A tryptophan in a loop of the target, a DUF2958 domain-containing protein, lies at the heart of the site studied here, with other aromatic and acidic residues nearby. The binder is a nanobody. Every structure and outcome below comes from computation, and none has been measured.

Target sequence: MIVKHKQMGPKMKLMTKEIEKKLPALYDTEKVALADKELVAKFFTPWSHWTWYAVEYDKNSGDCFGYVHGDSDEWGYFNLEELKKVTGPFGLKIERDKFWSPVKFSELKDA

Starting nanobody: EVQLVESGGGLVQAGGSLRLSCVASGIDISYHEQAWYRQPPGNERDWVATIFLRRRDYADSVKGRFTVSRDNAKNTLYLQMNSLEPEDTATYYCWDDSYQIWGQGTLVTVSS

Backbone model:
């Protein structure tokens, strides 16, 4: 019943080997329509609405291609090493949604 | 003693330009989400622009006329305002999301 470490220990890894294996390399989904692209991983600010959905990844540079929900919503590139450097209120960090299951972009936007 | 201090406001004729600065002290603003807001007289504070990592997001009313930028070495956020219109008259505030703090504001008055 005693809970001493409920994610207060080592910081969360944004990229795991399991996710890396599932992510296409940069440009590998170039011929896939946006609606059909698979959102393999989700990163988010726990203190705001900013969310990054990764579709493609280059392990050497840390660059991703994906969908970014910010103050505008746009497809584009972001970098995981840059995300790791962000600090929010109270020292909060950008996190990976550990319960995320890959979905098509159309399923995210289905209203 | 974390502070944001805006400057660069003033009176300008329509069609003119101003550059606002927001100097941060007591914090390092690198990698912070930061934004500009404005409050027209008698109205609520409206979002203007956001700088975050590689993103620069703008309200539709200012796209193409305003540019947000940052100099991390000077710990300063900027708003370059061009082609100013009387509707741009407002007190302009900078915001740092990592500390969730506002500056005191700088008044911009655009005369016709």

Numbering runs sequentially along each chain rather than following an antibody scheme. The nanobody's CDR1 and CDR2 loops both touch that tryptophan, target Trp50, while CDR3 reaches target Trp47 and the Thr87 to Pro89 loop. Mutations are always in the binder, and each trial is compared with the reference, the best design so far.

Trial 1. With lysine in place of Tyr31 and asparagine in place of both Arg55 and Ser98, is the variant a stronger or weaker predicted binder?

Result: Much weaker, as predicted, with no reliable pose. In the reference, Tyr31 in CDR1 hydrogen-bonds to target Lys85, where another lysine might be repelled. Arg55 in CDR2 lies across target Trp50, Val68 and Glu74, which a short asparagine may struggle to cover.

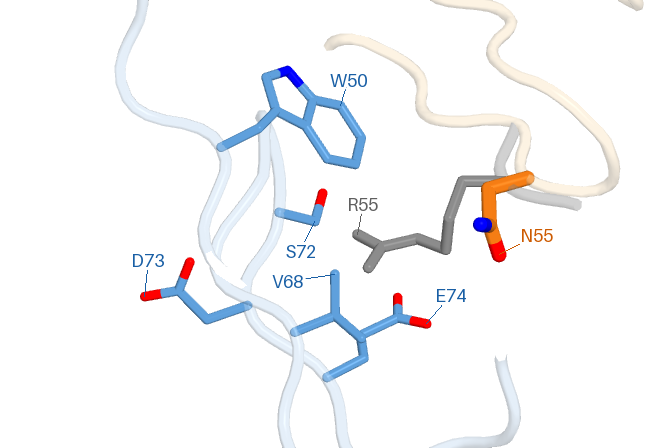
Asparagine (orange) in place of Arg55 (gray), laid onto the reference pose, with target Trp50, Val68 and Glu74 in blue. Only one of the repeated predictions is pictured each time, with dashes for its possible hydrogen bonds; the text follows the consensus of the predictions, so the two can differ.

Trial 2. Does methionine in place of Leu53, with isoleucine in place of Asp97, compromise predicted recognition of the target?

Result: Yes, predicted recognition suffers badly. Met53 in CDR2 keeps leucine's contacts with target Glu82 and Val86 and adds Trp52 and Leu83. In CDR3, however, isoleucine cannot make the aspartate's hydrogen bond to target Trp47 and only grazes Pro89. That lost bond is a plausible cause, though binder Glu33 also stops packing against target Trp50.

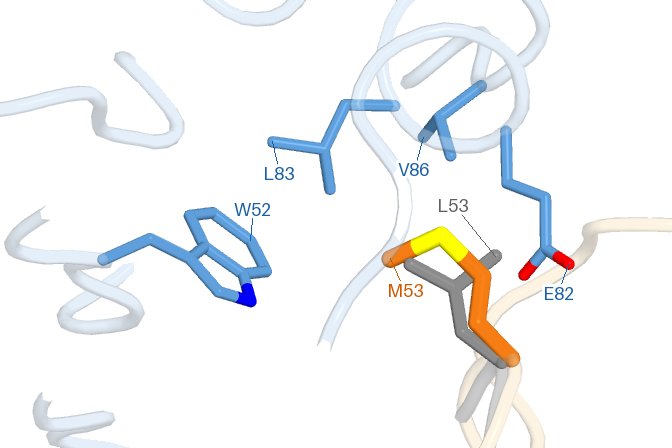
Methionine in place of Leu53, with target Trp52, Glu82, Leu83 and Val86.

Trial 3. Suppose there were leucine in place of Tyr31, lysine in place of Arg54 and alanine in place of Ser98. Would predicted binding be poorer?

Result: Yes, far poorer in the prediction, and no convincing pose emerges. Leucine cannot hydrogen-bond to target Lys85, nor alanine's side chain to the backbone of target Thr87. Lysine keeps the charge with which Arg54, in CDR2, pairs with target Asp63 and Glu82, but lacks its forked tip. The effects cannot be separated.

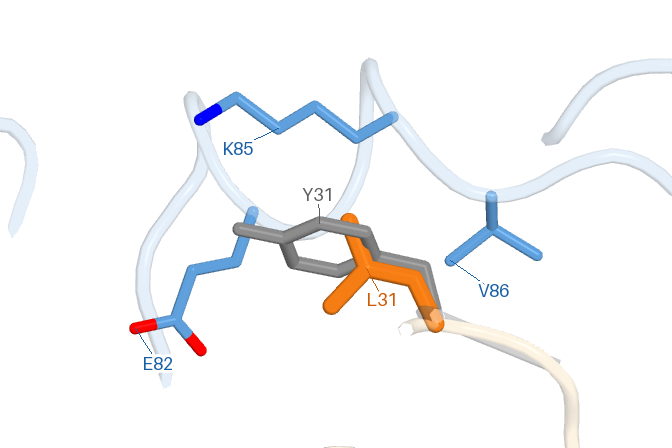
Leucine in place of Tyr31, laid onto the reference pose near target Glu82, Lys85 and Val86.

Trial 4. With phenylalanine in place of Glu33 and leucine in place of Thr50, is the variant expected to keep, gain or lose binding?

Result: It is expected to lose a great deal. Phe33 in CDR1 trades a hydrogen bond to target Trp50 for packing against Thr45, Trp47, Trp50 and Val86. Leu50 in CDR2 touches target Trp50 but gives up threonine's hydrogen bond to Asp71, and binder Asp57 loses its bonds to the target backbone. The added bulk may displace this polar edge of the interface.

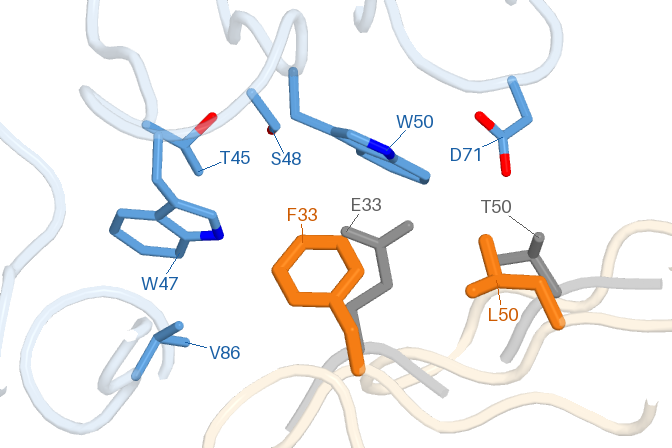
Phenylalanine in place of Glu33 and leucine in place of Thr50, with target Trp47, Trp50, Asp71 and Val86.

Trial 5. Does asparagine in place of Arg54, with tyrosine in place of Ser98, weaken or strengthen the modelled association?

Result: It greatly weakens the modelled association, leaving the pose uncertain. Neutral asparagine cannot form salt bridges with target Asp63 and Glu82. Tyrosine may also be too large for the spot where serine rests against target Gly88.

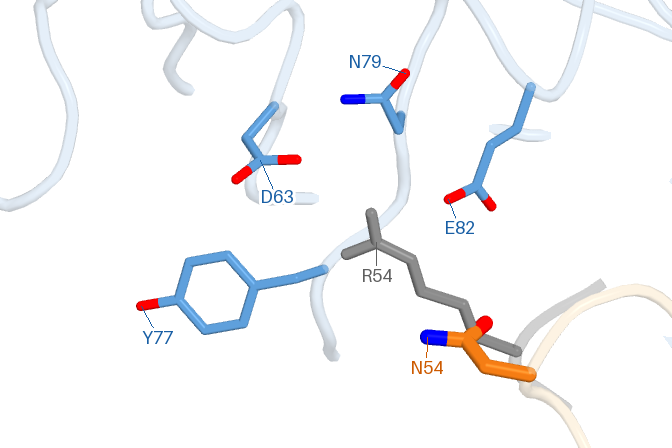
Asparagine in place of Arg54, laid onto the reference pose near target Asp63 and Glu82.

Trial 6. With lysine in place of Arg54 and tyrosine in place of Asp57, is the variant a stronger or weaker predicted binder?

Result: Predicted to be far weaker, without a dependable pose. Asp57 in CDR2 hydrogen-bonds to the backbone of target Asp71 and Ser72, where a large ring may not fit. Lys54 has now appeared in two large losses, but never alone.

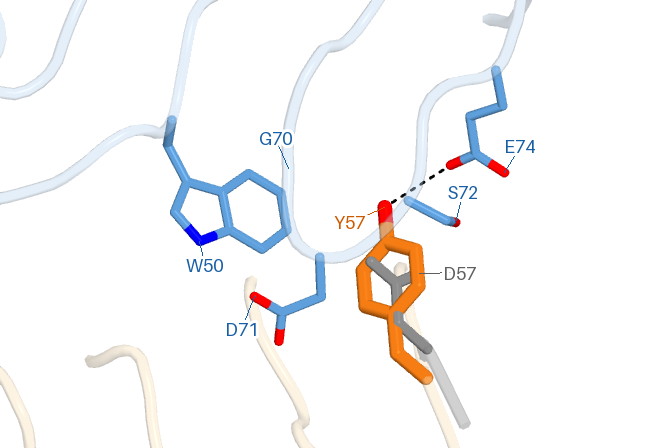
Tyrosine in place of Asp57, with target Asp71, Ser72 and Glu74.

Trial 7. Does methionine in place of Phe52, with glutamate in place of Arg54, compromise predicted recognition?

Result: Yes, severely, and the prediction settles on no clear pose. Phe52 in CDR2 occupies a hydrophobic patch formed by target Trp50, Trp52 and Val86, which methionine could in principle suit. Glutamate is the likelier problem, since it would face the like charges of target Asp63 and Glu82.

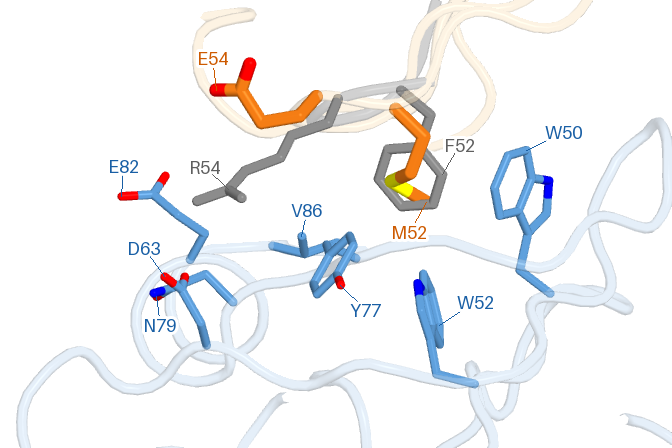
Methionine in place of Phe52 and glutamate in place of Arg54, with target Trp50, Trp52, Asp63 and Glu82.

Trial 8. Suppose there were valine in place of Thr50 and leucine in place of Gln100. Would predicted binding be poorer?

Result: Yes, much poorer as computed, with no trustworthy pose. Gln100 in CDR3 simply rests on target Pro89. Valine matches threonine's shape but lacks the hydroxyl that bonds to target Asp71. Together with trial 4, this suggests the hydroxyl matters, though neither trial isolates it.

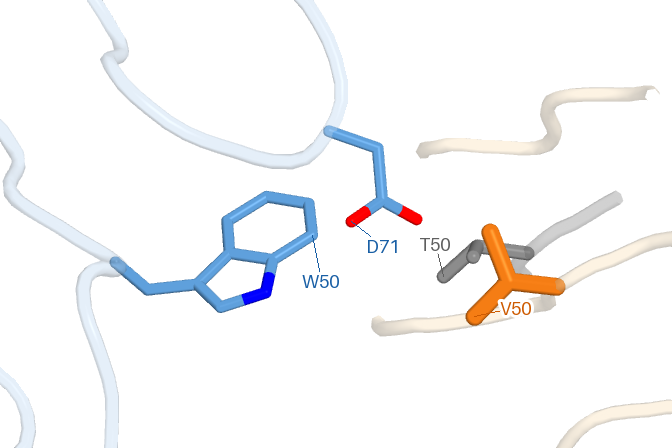
Valine in place of Thr50, with target Trp50 and Asp71.

Trial 9. With lysine in place of Arg55 and glutamine in place of Asp57, is binding expected to hold, rise or fall?

Result: It is expected to fall sharply. Lys55 gains a salt bridge with target Glu74 but leaves Trp50, and its backbone partner switches from Ser72 to Tyr77. Gln57 keeps the bonds to the target backbone and sheds an unfavorable charge. The contacts do not readily explain so large a loss, although uncovering Trp50 at position 55 may contribute.

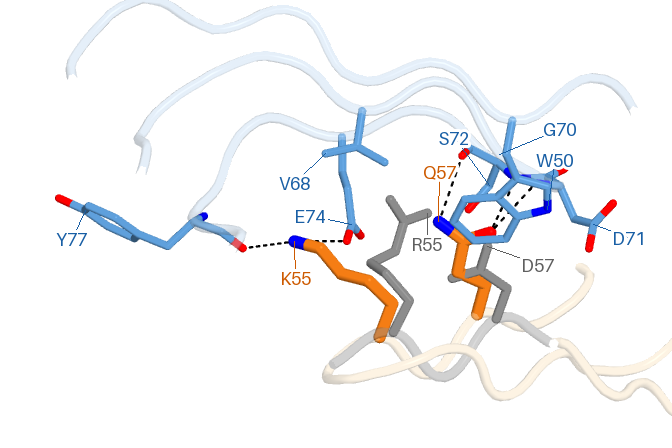
Lysine in place of Arg55 and glutamine in place of Asp57, with target Trp50, Asp71, Ser72, Glu74 and Tyr77.

Trial 10. Does leucine in place of Glu33, with phenylalanine in place of Arg55, weaken or strengthen the modelled association?

Result: It strengthens the modelled association, and this variant becomes the reference. Leu33 still packs against target Trp50, giving up a hydrogen bond but removing a negative charge near Asp71. Phe55 loses arginine's bond to the backbone of target Ser72, keeps Trp50, Val68 and Glu74, and reaches Phe78. This aromatic surface seems to suit a ring, though either mutation could supply the gain.

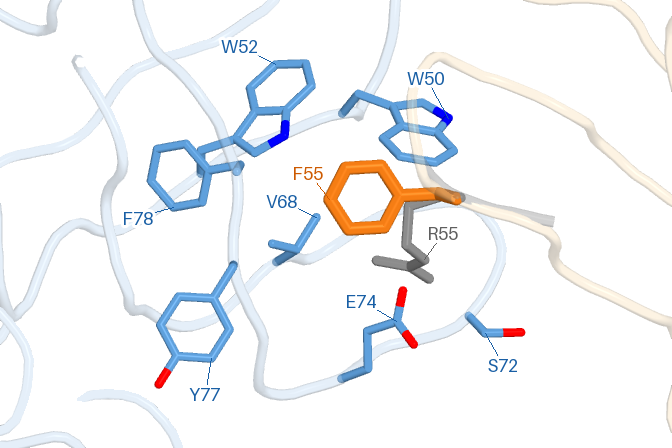
Phenylalanine in place of Arg55, with target Trp50, Val68, Glu74 and Phe78.

Trial 11. With glutamate in place of Ser30, leucine in place of Phe52 and arginine in place of Gln100, is the variant a stronger or weaker predicted binder?

Result: Stronger, as predicted, so all three mutations join the reference. Position 30 in CDR1 makes no lasting contact before or after. Leu52 touches target Trp50, Trp52 and Val86 as phenylalanine did, and Arg100 stays on target Pro89 while adding a hydrogen bond to the Trp47 backbone.

The smaller leucine may let the binder settle differently. Binder Leu53 now packs against target Glu82 and Leu83, and binder Tyr31 forms a backbone-to-backbone bond with target Thr87, although Arg54 loses target Asp63.

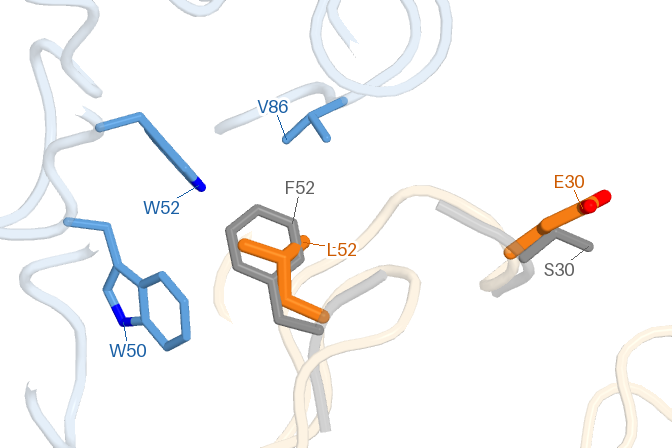
Leucine in place of Phe52 and glutamate in place of Ser30, with target Trp50, Trp52 and Val86.

Trial 12. Does tyrosine in place of Leu52, with lysine in place of Leu53, compromise predicted recognition?

Result: Yes, predicted recognition is heavily compromised. The binder adopts a different pose, with Tyr52 against target Phe90 and Leu92, and Lys53 against Phe90. The hydrophobic patch around target Val86, which both leucines covered, probably accommodates a hydroxyl or a charge poorly.

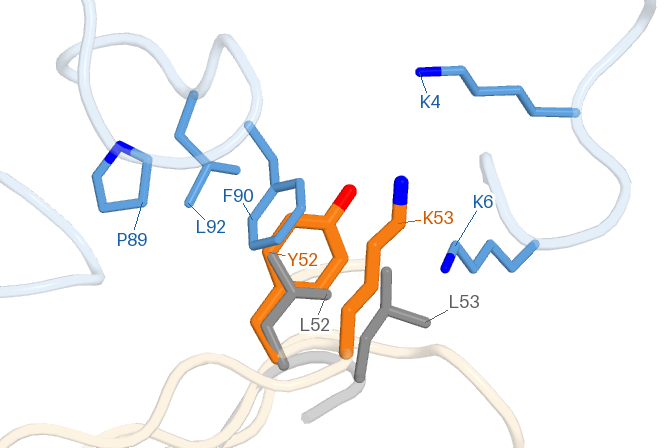
Tyrosine in place of Leu52 and lysine in place of Leu53, with the reference binder laid onto the new pose near target Phe90 and Leu92.

Trial 13. Suppose there were arginine in place of Leu33 and tyrosine in place of Arg100. Would predicted binding be poorer?

Result: No, it is predicted to be about as good, and the reference stays. Arg33 keeps the packing on target Trp50 and adds a salt bridge with Asp71. Tyr100 reproduces arginine's contacts with target Pro89 and the Trp47 backbone. Both positions appear to have some latitude, unless the two effects cancel.

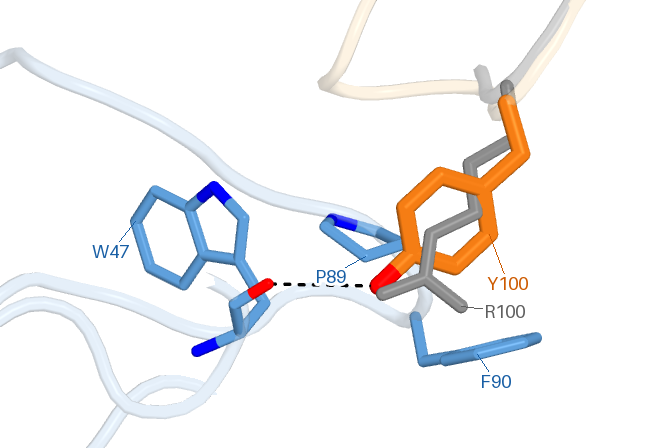
Tyrosine in place of Arg100, with target Trp47, Pro89 and Phe90.

Trial 14. With valine in place of Leu53 and glycine in place of Ser98, is the variant expected to keep, gain or lose binding?

Result: A large loss is expected. The shorter Val53 retains target Glu82 but no longer reaches Leu83 or Val86. Gly98 loses serine's hydrogen bond and only brushes target Thr87, Gly88 and Pro89. Both mutations probably leave gaps, and glycine may also loosen CDR3.

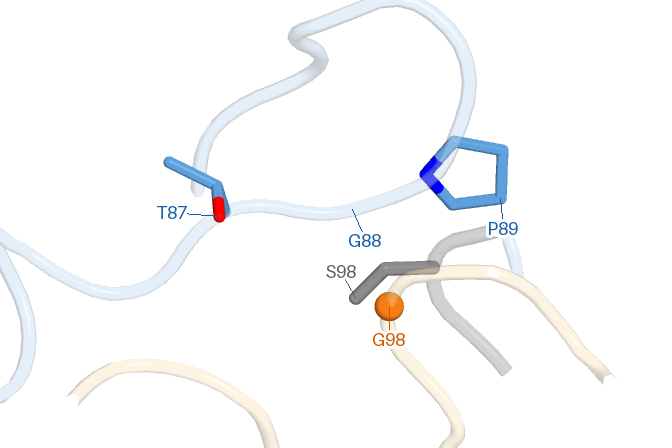
Glycine in place of Ser98, with target Thr87, Gly88 and Pro89.

Trial 15. Does serine in place of Asp57, with alanine in place of Ser98, weaken or strengthen the modelled association?

Result: The modelled association strengthens, and both mutations enter the reference. Ser57 hydrogen-bonds to the side chain and backbone of target Ser72, without aspartate's negative charge beside Asp71 and Glu74. Glutamine also removed that charge in trial 9, so small size may matter too. Ala98 still packs on target Gly88, suggesting that serine's bond to Thr87 is dispensable and that the loss in trial 3 may lie with the other mutations.

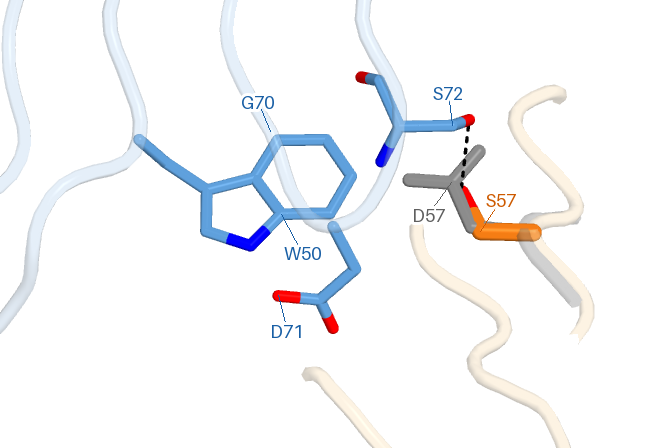
Serine in place of Asp57, with target Asp71 and Ser72.

Trial 16. With threonine in place of Leu52 and glycine in place of Arg56, is the variant a stronger or weaker predicted binder?

Result: Far weaker, as predicted. Small, polar Thr52 loses target Trp50 and Val86 and barely reaches Trp52. Nearby, binder Leu53 slips off target Leu83, and Phe55 off Trp50. Arg56 only skimmed target Ser72 and glycine makes no steady contact, so the underfilled hydrophobic patch is the likelier cause, though glycine could also unsettle CDR2.

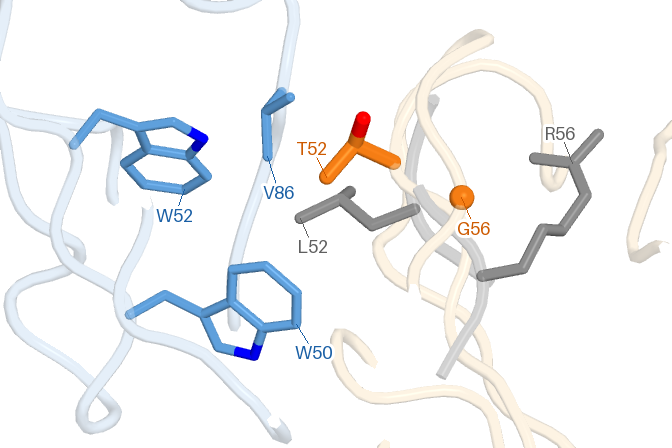
Threonine in place of Leu52 and glycine in place of Arg56, with target Trp50, Trp52 and Val86.

The best design overall comes from trial 15 and also carries the mutations of trials 10 and 11. It is predicted to bind far better than the start, with a confidently modelled interface.

Final nanobody: EVQLVESGGGLVQAGGSLRLSCVASGIDIEYHLQAWYRQPPGNERDWVATILLRFRSYADSVKGRFTVSRDNAKNTLYLQMNSLEPEDTATYYCWDDAYRIWGQGTLVTVSS

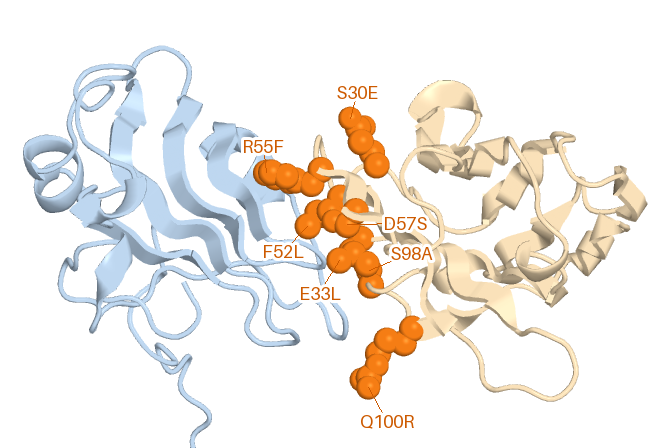
The final complex, with the target pale blue, the binder pale orange and the side chains that differ from the start as orange spheres.

The predictions favor a hydrophobic core built mainly from CDR2, although no mutation was tested alone. Leucines at binder positions 52 and 53 cover target Trp50, Trp52, Leu83 and Val86, while phenylalanine at 55 spans both tryptophans, Val68 and Phe78. Position 33 also packs on target Trp50, as either leucine or arginine.

Around that core, they favor keeping Arg54 opposite target Glu82, Thr50 bonded to target Asp71, Asp97 bonded to target Trp47, and Tyr31 against target Lys85. Position 57 appears to suit a small, neutral hydrogen-bonding residue, 98 alanine or serine, and 100 a long or aromatic side chain over target Pro89. They argue against shortened or polar side chains at 52 and 53, bulk at 57 or 98, and negative charge facing the target's acidic residues.